The target is thiamine-phosphate synthase.

Target sequence: MKHKLYLIGNRKLFAREEAFLEAVEMALKAGVKAFQLREKDLTAKELYFLANKMREITKRNDALLFINDRIDVAMAVDADGVHLPQGGFSAHVVRKVWKDRFIIGVSTHSVQEAREASEWADFITFSPVFYTPMKGKPQGIEKLKEVKEAVKCKVFALGGIKLDNVHEVMPYCDGVAMITGILGQKDIEGTVKKFNEILGEKP

Starting nanobody, numbered sequentially along the chain: QVQLVETGGGLVQPGGSLRLSCTASGFTVSDNYMTWYRQAPGKQRELVAVILPFLGFTNYTDSVRGRFTISRDNTKNMVYLQMNSLKPEDTAVYYCNVGFSSSWGQGTQVTVSS

Computed backbone of the complex, before any changes:
């Protein structure tokens, strides 16, 4: 994972599927190069059809596609990576049987989880760094720093990341991830461009 | 109640074949990651093969690739492991599993000896 800006989708932010796909494509055209399709309540068939549409969108914009949890769907749509949630399919097993087929991201919420995941993952997310509804207490920048020092893999800060606070986390991570920090904004294109300027990411 | 019952083990000569069966109850095989593991005496339990839900993609560890085939029968809710070109180092108790759970059945003994 060489990109510093990692967008996570949530179709429920939008009234209809087409609006979700349009918003994601707008972000990709503006310079997002890594996107996770993260839909927890869809059947395998429903997720497969949505993931096919997202594969087409990410492919024509030269962006990486990650599928959350569902390795079967990731295989079916020829995704670039998988993102494994806490308690999901083990990064160790994926690396052992699929070797380097997938870029492997792992969600982590503690230094101990980060250490365990870092042995097999290409990168981890650490969350929540800032306040995030329904995610409990924010872990804060000091804990992010501790995680970054404890692991050799790339670390992405997640949880409440916005334009006005991204500079606070940059010294302690290799990139940032968000949902609403881009997809919840009125000006998605402008927001992506500003993130990439701050992160030193090239379009 | 989730249950997995392994059958089909036995004594076989090197180069021979066996087909293991896993009868599943309490869940639908095609909706889950299904795996075979094995444990030789004095060794840790190791992954052998996996079949993914939905389209049924399969994968294997290097030690069995090309010799073993995992499959499933969704109408019978069963998982199989076809083992060909068996070697003495394949001797182990074989277990099927669902979703990488920590719950194990009794397993089935496979013994490969000359």
């Amino acid at each position: 994972m060489k990109h510093k800006l990692y967008l996570i989708g949530n179709r429920k932010l939008f009234a209809r599927e087409e609006a979700f796909l349009e918003a994601v494509e707008m972000a990709l055209k503006a310079g997002v190069k890594a996107f996770q399709l993260r839909e927890k309540d869809l059947t395998a068939k429903e997720l497969y059809f949505l993931a096919n549409k997202m594969r087409e969108i990410t492919k024509r914009n030269d962006a990486l596609l990650f599928i959350n949890d569902r390795i079967d769907v990731a295989m079916a749509v020829d995704a670039d990576g998988v993102h494994l949630p806490q308690g999901g399919f083990s990064a160790h097993v994926v690396r052992k049987v699929w070797k380097d087929r997938f870029i492997i991201g792992v969600s982590t919420h503690s230094v101990q989880e980060a250490r365990e995941a870092s042995e097999w993952a290409d990168f981890i997310t650490f969350s929540p760094v800032f306040y995030t509804p329904m995610k409990g207490k924010p872990q804060g920048i000091e804990k992010l720093k501790e995680v970054k020092e404890a692991v050799k893999c790339k670390v992405f800060a997640l949880g409440g990341i916005k334009l006005d606070n991204v500079h606070e986390v940059m010294p302690y991570c290799d990139g940032v991830a968000m949902i609403t920090g881009i997809l919840g904004q009125k000006d998605i294109e402008g927001t992506v461009k500003k993130f990439n300027e701050i992160l030193g990411e090239k379009p | 109640q989730v249950q997995l019952v392994e059958t089909g083990g036995g004594l076989v000569q090197p180069g021979g074949s066996l087909r293991l069966s896993c009868t599943a109850s309490g869940f639908t095989v095609s909706d889950n990651y299904m795996t075979w593991y094995r444990q030789a005496p004095g060794k840790q339990r190791e992954l052998v093969a996996v079949i993914l839900p939905f389209l049924g993609f399969t994968n294997y560890t290097d030690s069995v690739r090309g010799r073993f085939t995992i499959s499933r029968d969704n109408t019978k809710n069963m998982v199989y492991l076809q083992m060909n070109s068996l070697k003495p180092e394949d001797t182990a108790v074989y277990y099927c599993n669902v979703g990488f759970s920590s719950s194990w059945g009794q397993g089935t003994q496979v013994t490969v000896s000359s």

All structures and binding outcomes here come from prediction rather than measurement.

Round 1 mutates the binder from L to F at position 52 and F to N at position 100. Our model suggests that the pair severely hinders recognition of the target. In the starting design, L52 in CDR2 rests against target I71, D72 and W98, and F100 in CDR3 against target F89 and V93. The variant cannot be placed reliably, leaving the two effects unresolved. The starting design remains the incumbent.

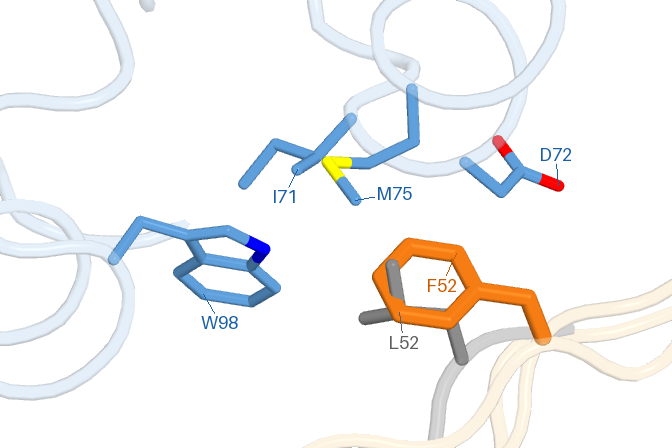
L to F at position 52 near target I71, D72, M75 and W98, with the old side chain gray, the new one orange and target residues blue. Each close-up shows one of several predicted models, with close polar atoms joined by dashes; the description keeps to bonds found in a majority of the models.

Round 2 tries L to F at position 52 alone. The variant should bind far less tightly than the incumbent. Again no trustworthy pose emerges, so this mutation suffices to do the damage. A rigid aromatic ring is probably too bulky for the space leucine fills, and it is dropped.

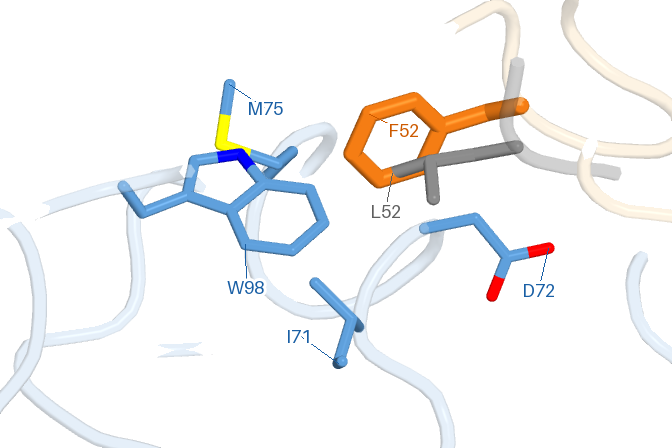
L to F at position 52, with target I71, D72, M75 and W98.

Round 3 changes F to Y at position 57, in CDR2. This is thought to leave the binder about as able to bind. Both rings lie against target M75 and A76, and the added hydroxyl finds no new partner, while binder V50 loses touch with target W98. The incumbent stays.

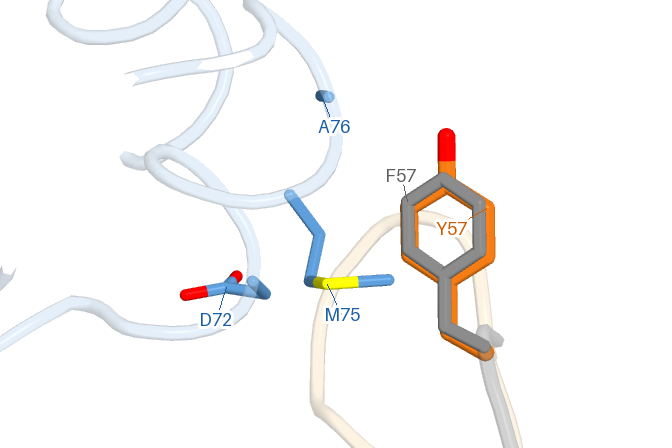
F to Y at position 57, with target D72, M75 and A76.

Round 4 takes F to N at position 100 on its own. The predicted binding verdict is strongly favorable. Asparagine gives up the ring's contacts with target F89 and V93 and hydrogen-bonds to the backbone of target G88. Framework L47 of the binder gains target V93 and K96, while binder F54 loses target K45. A small polar side chain seems to suit this loop's exposed backbone, and may let the binder settle differently. The variant becomes the incumbent.

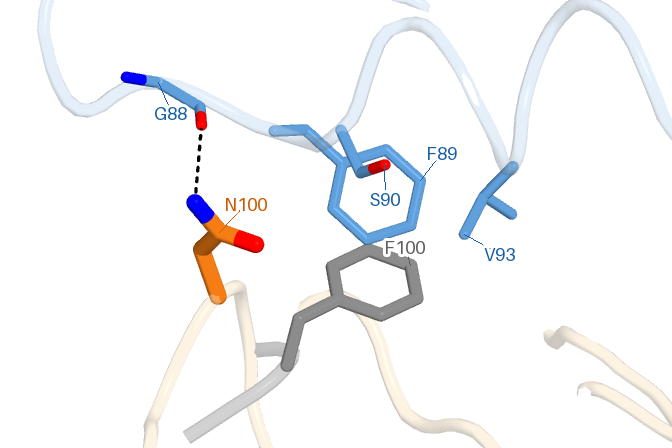
F to N at position 100, with target G88, F89, S90 and V93.

Round 5 combines F to V at position 54 with L to F at position 55, both in CDR2. Our model suggests that they enhance recognition. Valine keeps the contact F54 has with target A44. Where L55 only grazes target A76, phenylalanine lies against Y48, D72 and A76, and binder V50 also picks up target F89. The ring plausibly covers more of the helical surface from position 55, though neither mutation is tested alone. Both join N100 in the new incumbent.

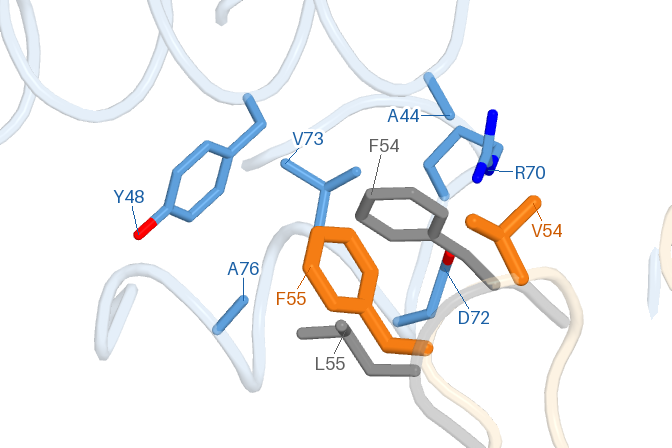
F to V at position 54 and L to F at position 55, with target A44, Y48, R70, D72, V73 and A76.

Round 6 pairs L to F at position 52 with F to Y at position 57. The variant should bind much less tightly than the incumbent. F52 keeps leucine's partners and adds target F89, but Y57 holds only M75, where F57 also reaches D72 and A76. Despite small gains elsewhere, binder Y33 loses its hydrogen bonds to the backbone of target D69 and I71, along with its packing against I71. The larger residue at 52 may be crowding it out. Neither mutation is kept.

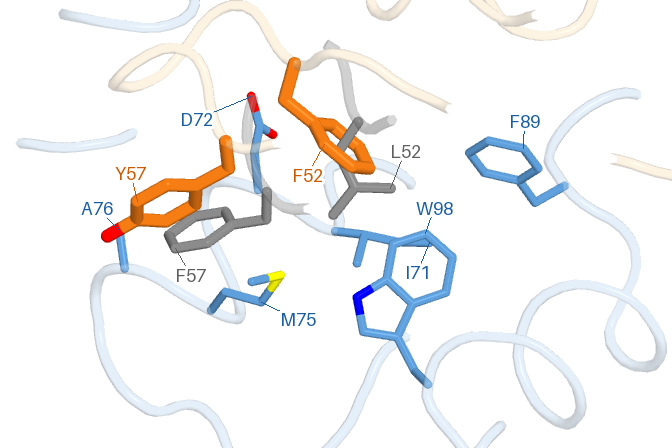
L to F at position 52 and F to Y at position 57, with target I71, D72, M75, A76, F89 and W98.

Round 7 changes Y to M at position 33, in CDR1. This is thought to leave the binder less able to bind. Tyrosine both hydrogen-bonds to the target backbone and nestles against target I71 and F89, whereas methionine has no hydroxyl and meets only V93. Binder T35 and V50 lose target F89, and N100 trades its bond to G88 for contact with F89. Hydrophobicity alone appears insufficient here, so Y33 stays.

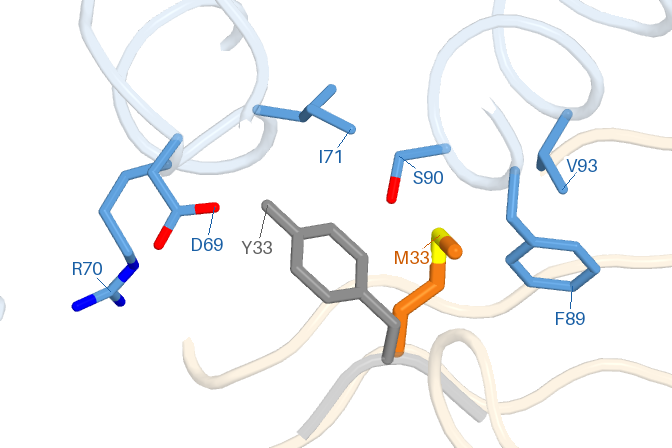
Y to M at position 33, with target D69, R70, I71, F89, S90 and V93.

Round 8 introduces Y to E at position 33 and G to R at position 99, in CDR3. The computed binding verdict is unfavorable. Glycine only brushes target F89, while arginine forms a salt bridge with target D69 and touches G88. Binder N100 also gains target S90. Glutamate, however, retains only F89 of tyrosine's partners. The salt bridge may not repay the lost backbone bonds, but arginine's own effect is unknown. The incumbent stands.

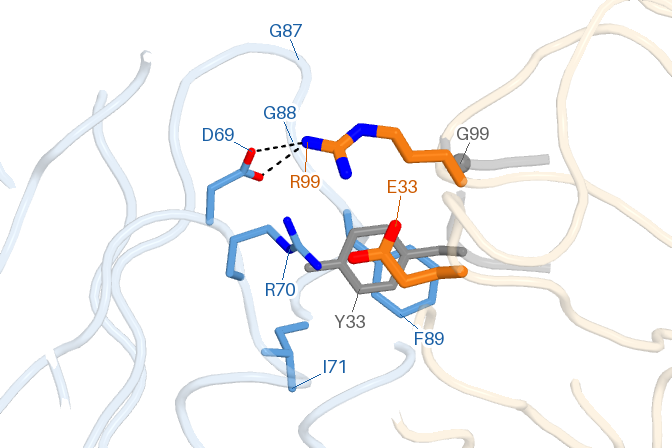
Y to E at position 33 and G to R at position 99, with target D69, R70, I71, G87, G88 and F89.

Round 9 applies L to F at position 52 alone to the current incumbent. Our model suggests that it greatly hinders recognition. Leucine's fit against target I71, D72 and W98 gives way to an unreliable pose. The mutations adopted since round 2 apparently make no room for the ring, and L52 is retained.

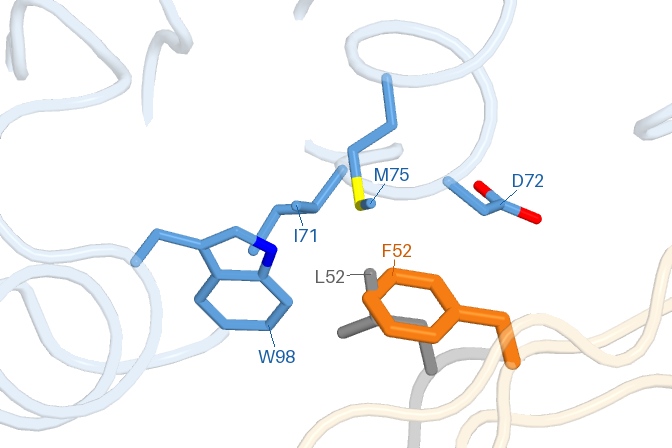
L to F at position 52, with target I71, D72, M75 and W98.

Round 10 makes V to I at position 29, in CDR1, and F to Y at position 57. The variant should bind far less tightly than the incumbent. Neither residue at 29 touches the target consistently, and Y57 keeps target D72, M75 and A76. Binder L47 loses target K96 and binder P53 loses D72, while the backbone of binder V54 gains a hydrogen bond to D72. These modest shifts do not explain so large a drop. Both mutations are discarded.

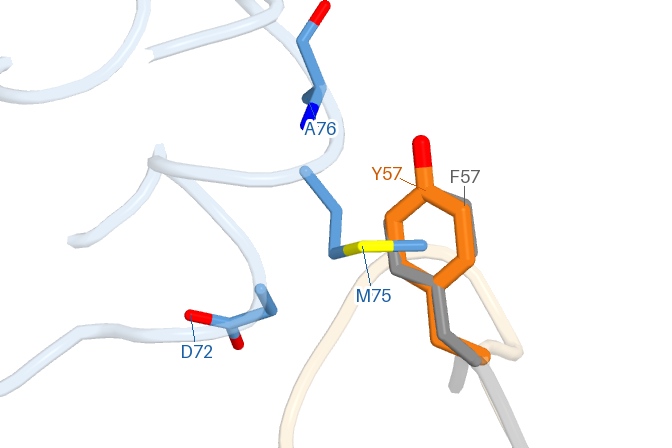
F to Y at position 57, with target D72, M75 and A76.

Round 11 changes T to L at position 58, in CDR2. This is thought to leave the binder less able to bind. Both residues merely skim target W98, so the contacts offer no explanation. Threonine, branched close to the backbone, may better support the local strand, and it stays.

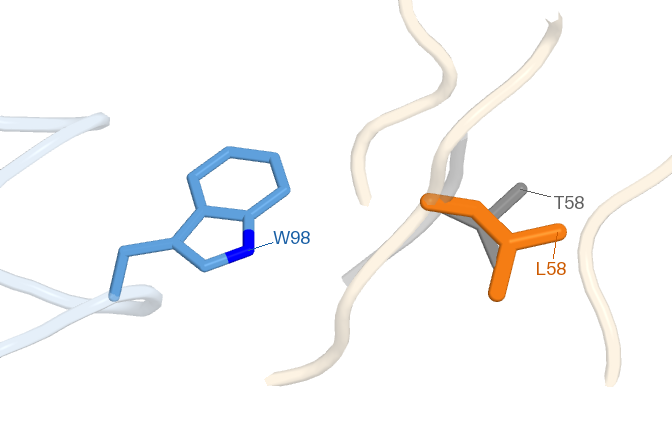
T to L at position 58, with target W98.

Round 12 joins N to K at position 32, in CDR1, with L to F at position 52. The predicted binding verdict is strongly unfavorable. N32 has no lasting target contact to lose, and the variant has no dependable pose. F52 alone produces the same result, so little can be said about the lysine. The incumbent is unchanged.

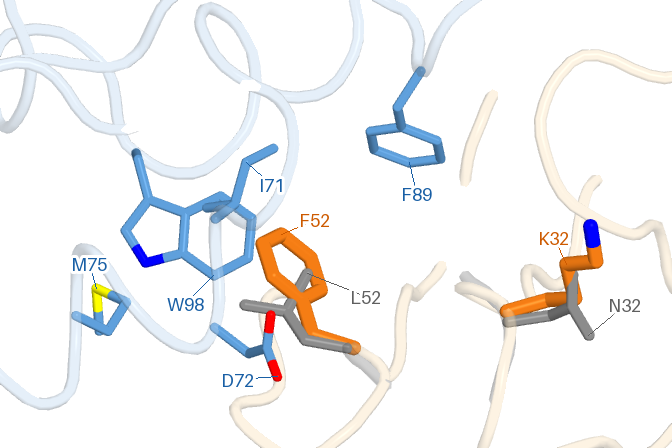
N to K at position 32 and L to F at position 52, overlaid on the earlier design's pose, with target I71, D72, M75, F89 and W98.

Round 13 tries L to A at position 52 with F to Y at position 57. Our model suggests that the pair sharply hinders recognition. No credible pose is found. Alanine may leave a gap against target I71 and W98, which would mean leucine is about the size this spot needs, but the tyrosine could share the blame. Neither is adopted.

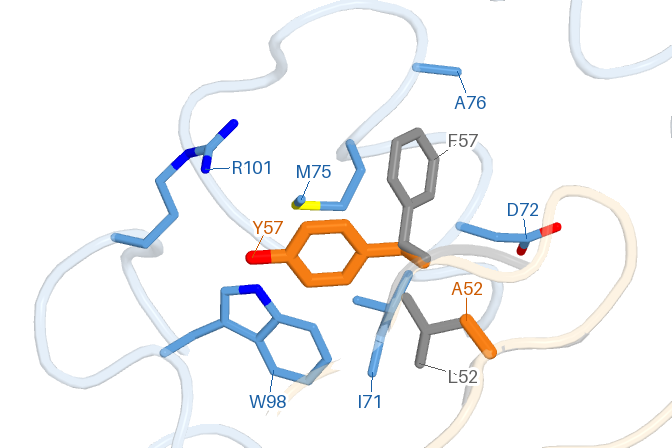
L to A at position 52 and F to Y at position 57, overlaid on the earlier design's pose, with target I71, D72, M75, A76, W98 and R101.

Round 14 makes F to S at position 57 and N to Y at position 59, both in CDR2. The variant should bind much less tightly than the incumbent. N59 hydrogen-bonds to the backbone of target V97 and lies against V97 and W98, while F57 covers target D72, M75 and A76. The variant's placement is uncertain. Losing the ring, the amide or both could account for this, and the incumbent holds.

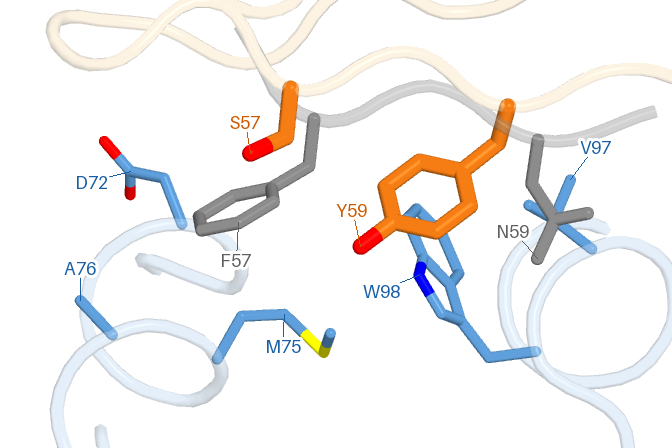
F to S at position 57 and N to Y at position 59, with target D72, M75, A76, V97 and W98.

Round 15 combines Y to Q at position 33 with F to Y at position 57. The pair is thought to leave the binder far less able to bind. There is no reliable pose to inspect. Glutamine can hydrogen-bond but lacks tyrosine's reach and flat ring against target I71 and F89, although its effect cannot be separated from that of Y57. Both are dropped.

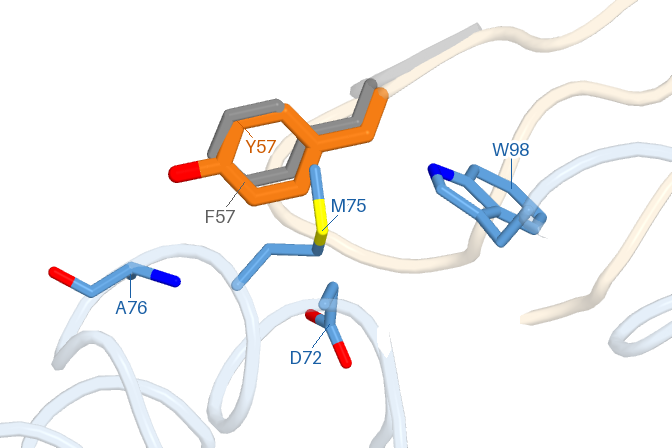
F to Y at position 57, overlaid on the earlier design's pose, with target D72, M75, A76 and W98.

The best design overall is the round 5 incumbent, carrying F to V at position 54, L to F at position 55 and F to N at position 100. Its interface is modelled with confidence, and it is predicted to bind far better than the start.

Final sequence: QVQLVETGGGLVQPGGSLRLSCTASGFTVSDNYMTWYRQAPGKQRELVAVILPVFGFTNYTDSVRGRFTISRDNTKNMVYLQMNSLKPEDTAVYYCNVGNSSSWGQGTQVTVSS

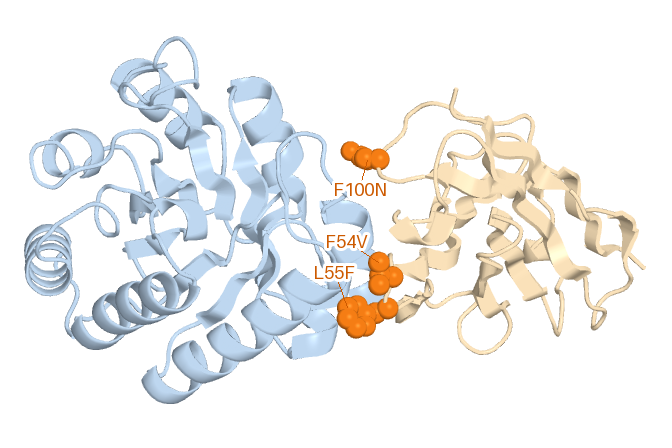
The final complex, with the target pale blue, the binder pale orange and side chains that differ from the start as orange spheres.

The predictions favor a binder that covers this target's hydrophobic helical surface with well-sized side chains and hydrogen-bonds to the backbone around it. On the binder, that means tyrosine at 33 for target D69 and I71, a small polar asparagine at 100 for target G88, and leucine at 52 against target I71, D72 and W98. V54 with F55 is favored along target A44, Y48 and A76, as is a phenylalanine ring at 57 over M75 and A76. Binder N59 supplies another backbone bond, to target V97. Binder L47 and V50 add hydrophobic contact and D62 forms a salt bridge with target K99, though these three are never varied.

The predictions argue against phenylalanine at 52 or 100, replacing Y33, and leucine at 58. Tyrosine at 57 is neutral alone on the starting design, but every later combination containing it fares far worse. An added contact or salt bridge is no guarantee of better predicted binding, especially when the backbone hydrogen bonds of Y33 are lost in exchange.